Side-chain substitutions in a minibinder against an HD domain-containing protein

The target is a metazoan HD domain-containing protein.

Target sequence: MSKSVDEIIRLYKQYGDTNYLGEAVTKTQHSIQCAQIAEAEGSDIQVIIGALLHDIGHLIGLDEQTASMVTEGEDLGAKDHDILGSDYLKQIGFPSKICEIVKGHVQAKRYLVFKYPEYYSRLSDASKMTLEHQGGNMSENEASQFENSPLFETIISMRRWDEQAKNPEIPDNDIENYRNYLQQVINM

Starting minibinder sequence: SAEELERRFEGAFRRGEALFERGDIPAASRLMGAVAWRVKEVRELLPPEARERIRRRAEELKRLAEEIERRLGEPDPSLPGLIRALAFIVRAAS

Backbone model:
Amino acid sequence: MSKSVDEIIRLYKQYGDTNYLGEAVTKTQHSIQCAQIAEAEGSDIQVIIGALLHDIGHLIGLDEQTASMVTEGEDLGAKDHDILGSDYLKQIGFPSKICEIVKGHVQAKRYLVFKYPEYYSRLSDASKMTLEHQGGNMSENEASQFENSPLFETIISMRRWDEQAKNPEIPDNDIENYRNYLQQVINM
Amino acid sequence: SAEELERRFEGAFRRGEALFERGDIPAASRLMGAVAWRVKEVRELLPPEARERIRRRAEELKRLAEEIERRLGEPDPSLPGLIRALAFIVRAAS
Repeated sequence: MSKSVDEIIRLYKQYGDTNYLGEAVTKTQHSIQCAQIAEAEGSDIQVIIGALLHDIGHLIGLDEQTASMVTEGEDLGAKDHDILGSDYLKQIGFPSKICEIVKGHVQAKRYLVFKYPEYYSRLSDASKMTLEHQGGNMSENEASQFENSPLFETIISMRRWDEQAKNPEIPDNDIENYRNYLQQVINM
Repeated sequence: SAEELERRFEGAFRRGEALFERGDIPAASRLMGAVAWRVKEVRELLPPEARERIRRRAEELKRLAEEIERRLGEPDPSLPGLIRALAFIVRAAS
């Protein structure tokens, strides 16, 4: 049994019960709902796990903040949670496809703001401010490169799932149910 | 089409039953969670008769899972999640 899979499960069990962005779901519920939607759409196992883990950077950041709170640290910014999560998964041996989905889900927001002007107007003030820290509206060159990436369609879908996965009516599920999937994808 | 959607749901329920019968409760729970999302997404596209067939299939599996939960002193930890997913499907298809 992989120690890396145990550590991922621990992060969700220890930090995942906190509220997700003021929504009626926890961070763990949000993550599992993304994976459920990905699976419902017929995605392969790597895409399903990319969806499950897309926000793992927030949990990693909370773990690091807990270790430093002895010194009365300030509120942890989730500025680069996509990069933090992607780098973490790469370091422990996850396939590059999963790492790219995790890294790309924030870029999808930047792209959609570029592509659909009405999308920006629907963002909350917090989402608009977060967008600015994450690089802002994509330039035309950035959008063209993003559109031509091999995972473009998957990463756009990931953003859609991210937006949908806020439904408190969907029953709780257990992160342990994904242990076998996590074990399968690691070192693929 | 509504017919294709219903065939896919029936296939998913058969697969979920097979997983449940062989004791792979985590896999059954993952599959029924995905089915719950799909039913929620497409229920307006399904005629009432198809929705009723889906409801009955989910109710049948839910009843079996509940019986196993009651009979075992320490059932698989994934079983409550499976039961909740099936209960949601019953409500969504009603």

All structures and binding effects described here are predicted by computation, and none has been measured.

Round 1 changes binder Pro26 to Gly and Arg84 to Gln. The predicted effect is to reduce binding sharply relative to the parent, meaning the best design so far. In the parent, Pro26 on helix 2 grazes target Asn177, and Arg84 on helix 4 rests against target Pro171. The variant cannot be placed reliably on the target. Glycine may loosen the helix, or glutamine may cover Pro171 less well, but the two effects cannot be separated. Neither substitution is kept.

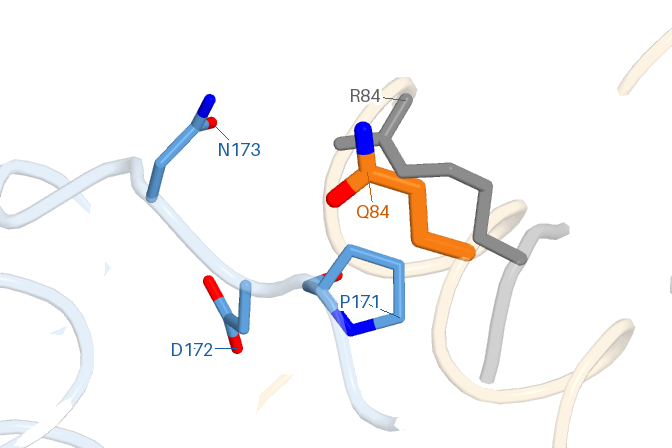
Binder Arg84 to Gln, with the old side chain gray, the new one orange, and target Pro171, Asp172 and Asn173 blue. Here and below, any dashes link polar atoms that lie close in one sampled model; the description keeps to bonds found in a majority of the models.

Round 2 changes binder Phe88 to Leu, and this form is predicted to perform far worse than the parent. Phe88, on helix 4, lies against the target loop at Glu169, Ile170 and Pro171, whereas leucine yields no dependable binding mode. Both residues are hydrophobic, so the loop probably requires the particular size and flat shape of the phenyl ring. Phe88 stays.

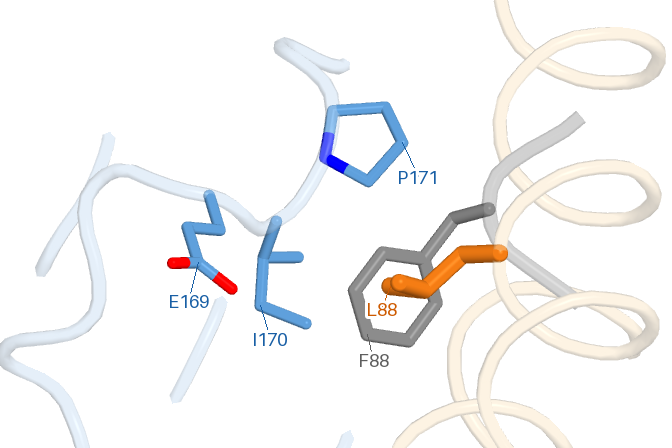
Binder Phe88 to Leu, beside target Glu169, Ile170 and Pro171.

Round 3 changes binder Arg8 to Lys and Ala12 to Met, and the model suggests that affinity ends up much higher than before. Neither helix 1 position has a steady contact in the parent. Lys8 still has none, but Met12 reaches target Ala40. Helix 2 also gains packing, with binder Leu31, Ala34 and Arg38 meeting target Glu39, Gln36 and Ala40, respectively. Binder Arg30 stops packing against target Asn177, and a close approach of like charges, between binder Glu41 and target Glu41, disappears.

A longer nonpolar side chain at position 12 plausibly helps seat the binder against the target helix, although neither substitution is tested alone. Both are carried into the new parent.

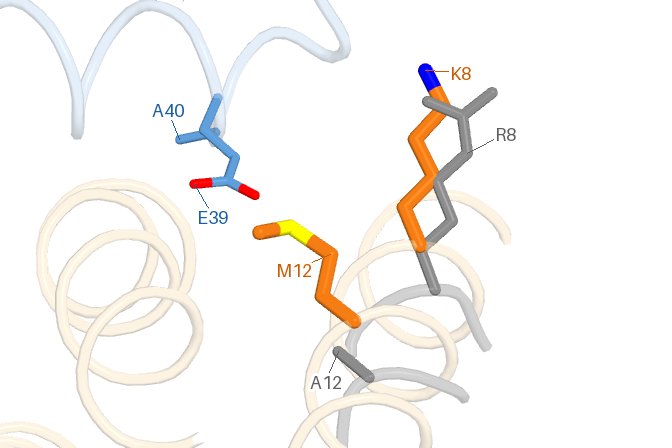
Binder Ala12 to Met and Arg8 to Lys, with target Glu39 and Ala40.

Round 4 changes binder Phe88 to Trp, which is predicted to hurt binding. Tryptophan keeps the packing on target Ile170 and Pro171, but trades packing on Glu169 for a hydrogen bond to its backbone. Binder Arg30 regains packing on target Asn177, and the two Glu41 side chains draw close again. The larger ring may shift the binder enough to outweigh the new bond, and it is not kept.

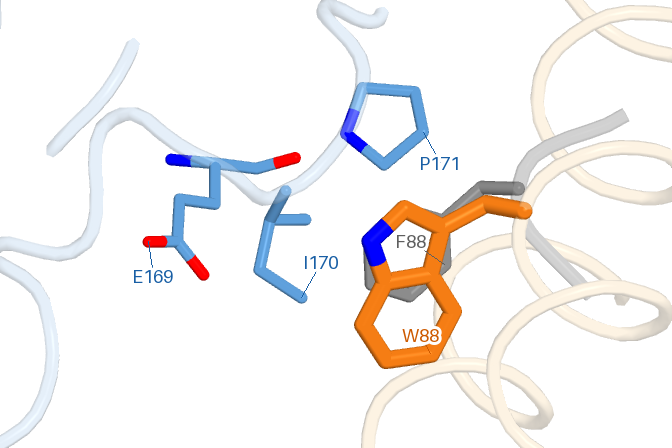
Binder Phe88 to Trp, beside target Glu169, Ile170 and Pro171.

Round 5 changes binder Ser29 to Glu and Arg30 to Phe, and the variant shows greatly reduced predicted binding. In the parent, these helix 2 residues form a polar network. Ser29 hydrogen bonds to target Asn177 and, through its own backbone, to Asn173. Arg30 bonds to the backbone of target Asn177 and lies against Tyr178 and Tyr181. No trustworthy complex emerges for the variant, perhaps because glutamate is too long for the serine's place and a phenyl ring cannot donate arginine's hydrogen bond. The parent stands.

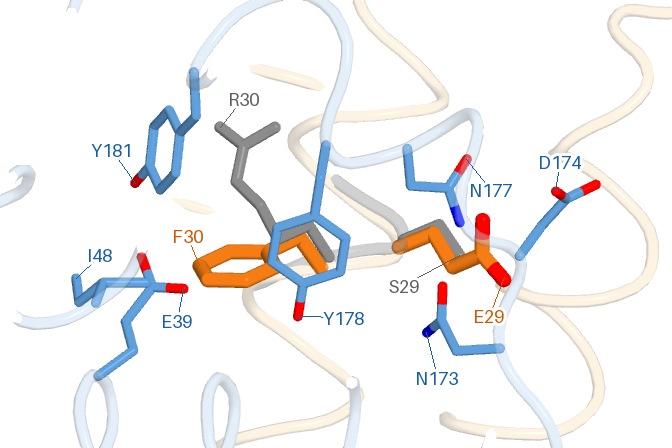
Binder Ser29 to Glu and Arg30 to Phe, laid onto the parent's pose near target Asn173, Asn177, Tyr178 and Tyr181.

Round 6 changes binder Arg30 to His and Leu31 to Ala, and the computed effect is to weaken binding greatly. Histidine preserves the backbone bond to target Asn177 and the contacts with both tyrosines, while Ala31 only brushes target Glu39, where leucine packs. Binder Ala34 loses target Gln36, and binder Ser78 loses its hydrogen bond to target Asn177.

There are gains as well: binder Arg38 forms a salt bridge with target Glu41, and binder Arg84 bonds to the backbone of target Asp172. These apparently do not make up for the losses, and both substitutions are dropped.

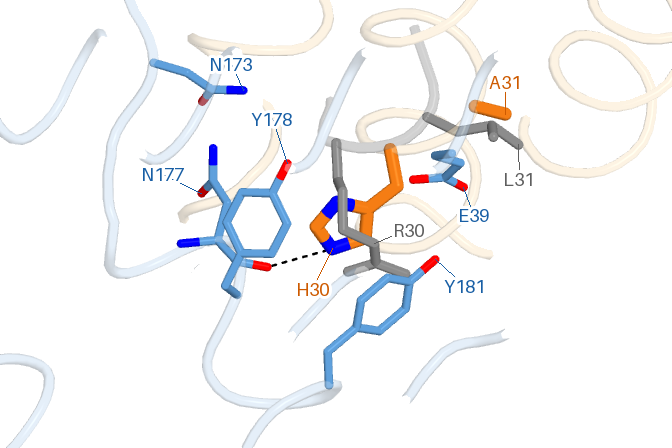
Binder Arg30 to His and Leu31 to Ala, with target Glu39, Asn177, Tyr178 and Tyr181.

Round 7 changes binder Arg38 to Phe, and this form is predicted to perform better than the parent. Arg38 on helix 2 packs against target Ala40, yet phenylalanine hardly reaches it. Elsewhere, binder Arg30 recovers its packing on target Asn177. The contacts at position 38 do not explain the gain. Phe38 joins Lys8 and Met12 in the new parent.

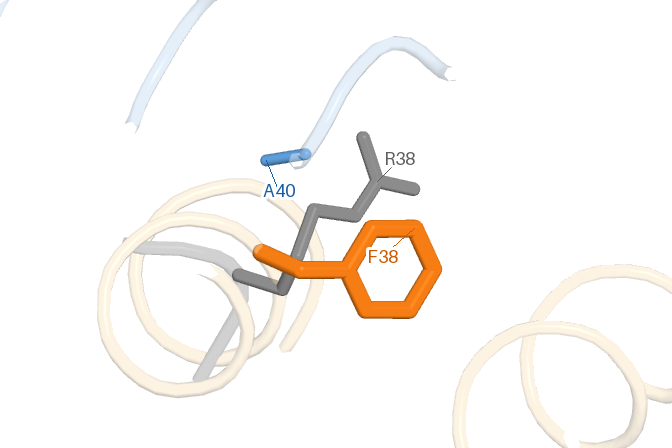
Binder Arg38 to Phe, beside target Ala40.

Round 8 changes binder Val39 to Phe and Leu64 to Lys, and the model suggests that they leave affinity lower than before. These positions, on helices 2 and 3, have no steady target contact in either design. Binder Lys40 gains packing on target Ile170, while binder Pro26 loses it on target Asn177. The cost may be indirect, with added bulk or charge disturbing how the binder's helices fit together. Neither is kept.

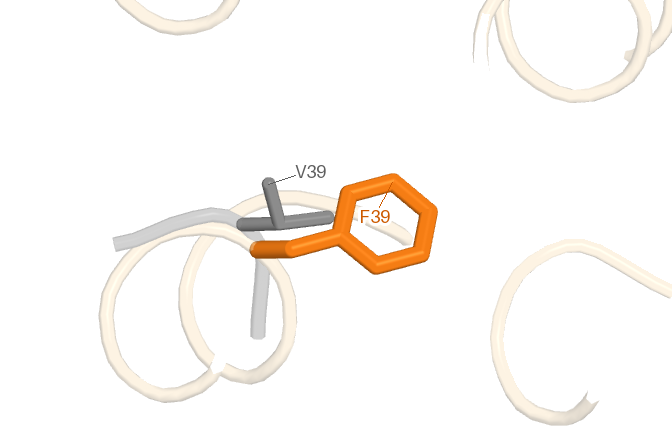
Binder Val39 to Phe, with no target residue near enough to be drawn.

Round 9 changes binder Asp76 to Asn and Gly81 to Ser, a pair that is about neutral for predicted binding. Position 76, in a loop, engages the target in neither form. On helix 4, where glycine makes no steady contact, Ser81 packs against target Asn173 and hydrogen bonds to Asn177. Binder Arg84 also bonds to the backbone of target Asp172. Polar groups must give up water to pair with each other, which may cancel the benefit. The parent is retained.

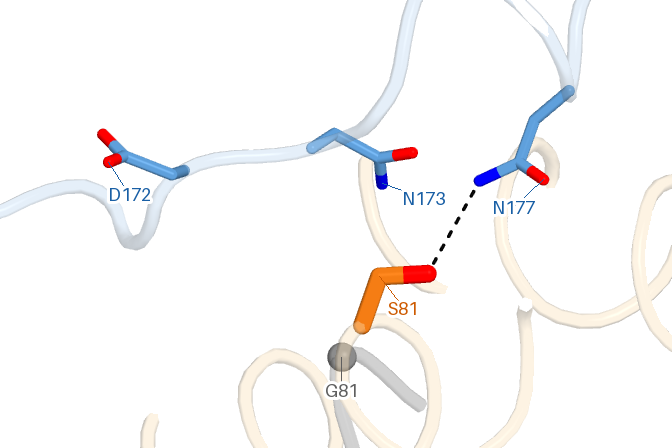
Binder Gly81 to Ser, with target Asp172, Asn173 and Asn177.

Round 10 changes binder Phe88 to Arg, and the variant shows much weaker computed binding. The ring's packing on target Glu169, Ile170 and Pro171 gives way to no reliable arrangement at all. Arginine could in principle pair with Glu169, but a flexible, charged chain seems a poor match for the nonpolar isoleucine and proline. Phe88 stays.

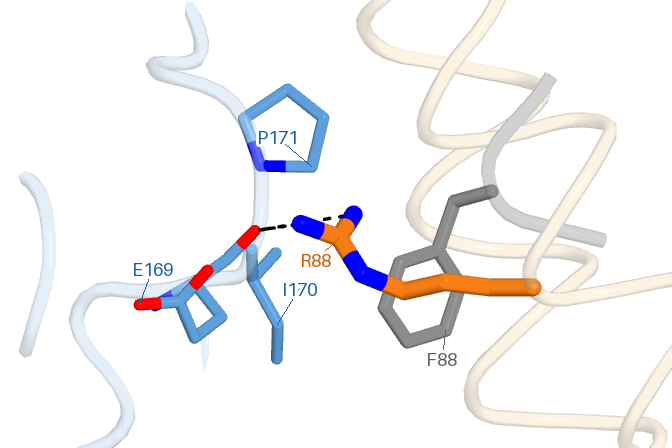
Binder Phe88 to Arg, beside target Glu169, Ile170 and Pro171.

Round 11 changes binder Ile68 to Leu and Gly81 to Ser, which together do essentially nothing to predicted binding. Position 68 on helix 3 remains outside the interface. Ser81 again meets target Asn173 and Asn177, and binder Arg84 again bonds to target Asp172, while binder Pro26 loses its packing on Asn177. With either companion substitution, then, Ser81 adds contacts without an evident advantage. The parent is unchanged.

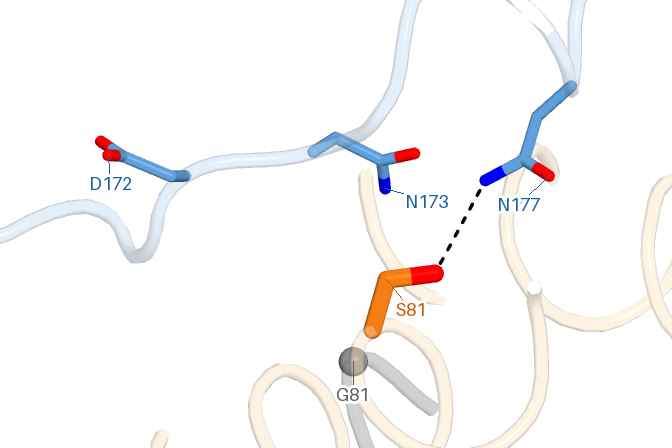
Binder Gly81 to Ser, near target Asp172, Asn173 and Asn177.

Round 12 changes binder Ala34 to Glu, and this form is expected to perform far worse than the parent. Ala34 on helix 2 sits against target Gln36 and Glu39, and the variant finds no convincing position on the target. Glutamate probably crowds a space suited to a methyl group while bringing negative charge next to Glu39. Alanine is retained.

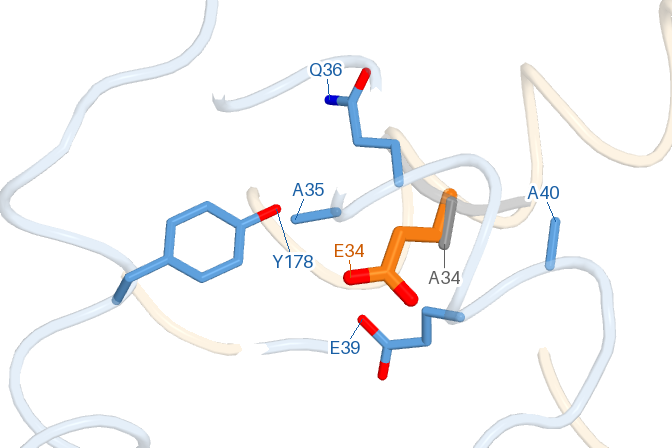
Binder Ala34 to Glu, laid onto the parent's pose near target Gln36, Glu39 and Ala40.

Round 13 changes binder Arg84 to Lys, and the model suggests that affinity stays about where it was. Arginine packs against target Pro171 and lysine only skims it, so that contact appears dispensable, at least when a long, positive side chain remains. This does not settle which substitution causes the loss in round 1. Arg84 stays.

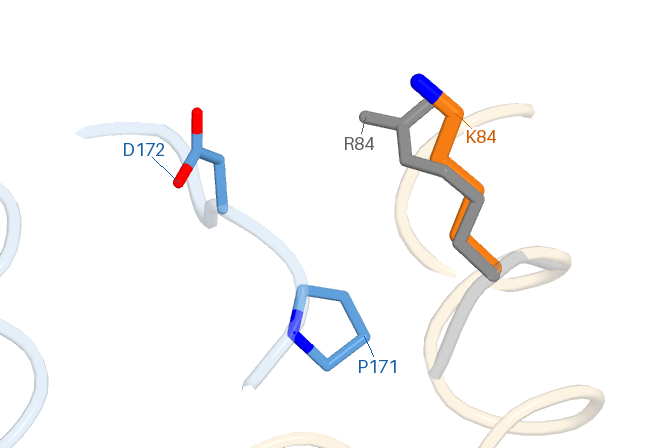
Binder Arg84 to Lys, with target Pro171 and Asp172.

Round 14 changes binder Arg30 to Ile, which hurts modelled binding. Isoleucine still lies against target Asn177, Tyr178 and Tyr181, but its side chain cannot hydrogen bond to the Asn177 backbone. Binder Ser29 gains a bond to target Asn173, apparently without compensating. The arginine's bond therefore seems useful, although round 6 shows that keeping such a bond is not sufficient. Arg30 stays.

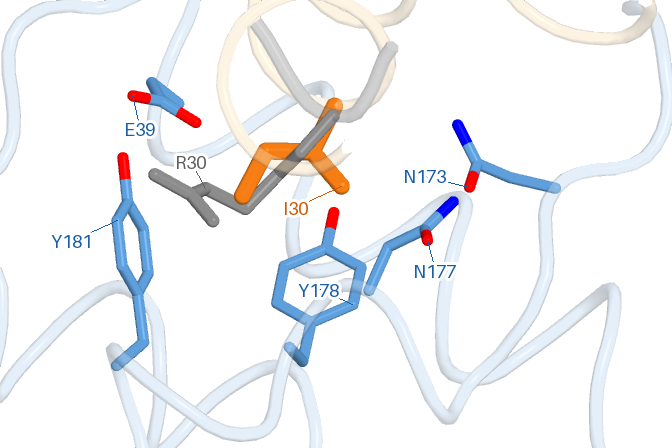
Binder Arg30 to Ile, with target Asn173, Asn177, Tyr178 and Tyr181.

Round 15 changes binder Met12 to Leu, and the variant shows essentially unchanged predicted binding. Leucine covers target Ala40 as methionine does. Binder Arg15 gains a salt bridge with target Glu39, while binder Arg30 loses packing on target Asn177. Either nonpolar side chain seems long enough for this site, and Met12 is retained.

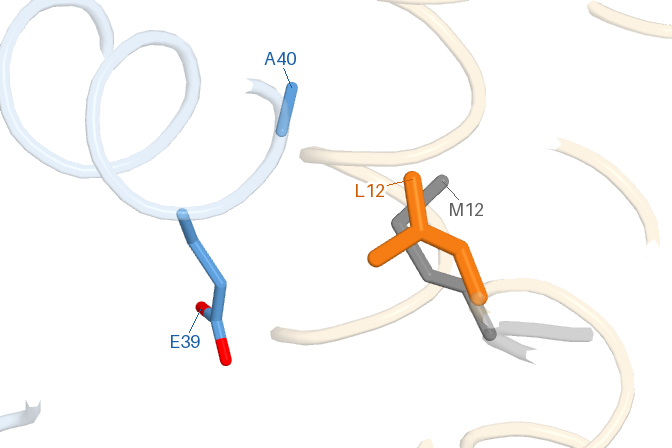
Binder Met12 to Leu, with target Glu39 and Ala40.

The best design overall comes from round 7. It carries Arg8 to Lys, Ala12 to Met and Arg38 to Phe, has a confidently modelled interface, and is predicted to bind far better than the starting design.

Final sequence: SAEELERKFEGMFRRGEALFERGDIPAASRLMGAVAWFVKEVRELLPPEARERIRRRAEELKRLAEEIERRLGEPDPSLPGLIRALAFIVRAAS

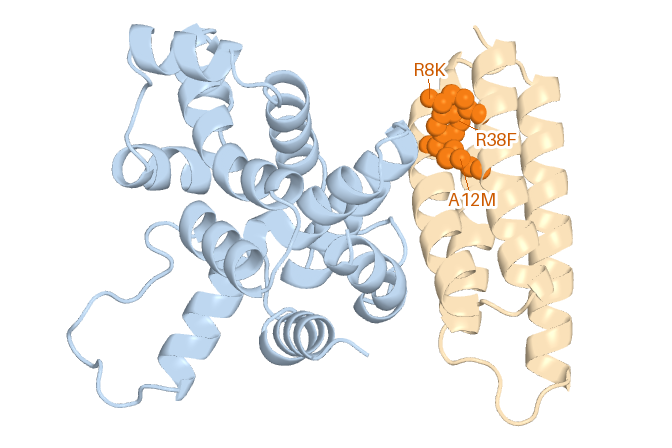
The final complex, with the target pale blue, the binder pale orange, and side chains that differ from the start as orange spheres.

The predictions favor an interface carried by binder helices 2 and 4. On helix 2, they favor Ser29 and Arg30 hydrogen bonding around target Asn177, Leu31 against target Glu39, and a small Ala34 against target Gln36 and Glu39, though positions 29 and 31 are changed only in pairs. Binder Trp37 spans target Gln33, Gln36, Ile37, Asn167 and Ile170 and looks central, but is never varied. On helix 4, Ser78 bonds to target Asn177, position 84 accepts arginine or lysine, and position 88 prefers phenylalanine against the target loop from Glu169 to Pro171. Near target Ala40, the favored designs have phenylalanine at binder position 38 and methionine or leucine at 12, alongside Lys8.

The predictions disfavor leucine, tryptophan or arginine at binder position 88, glutamate at 34, isoleucine at 30, and the pairings of Gly26 with Gln84 and Phe39 with Lys64. They favor preserving the existing fit over simply adding hydrogen bonds or salt bridges.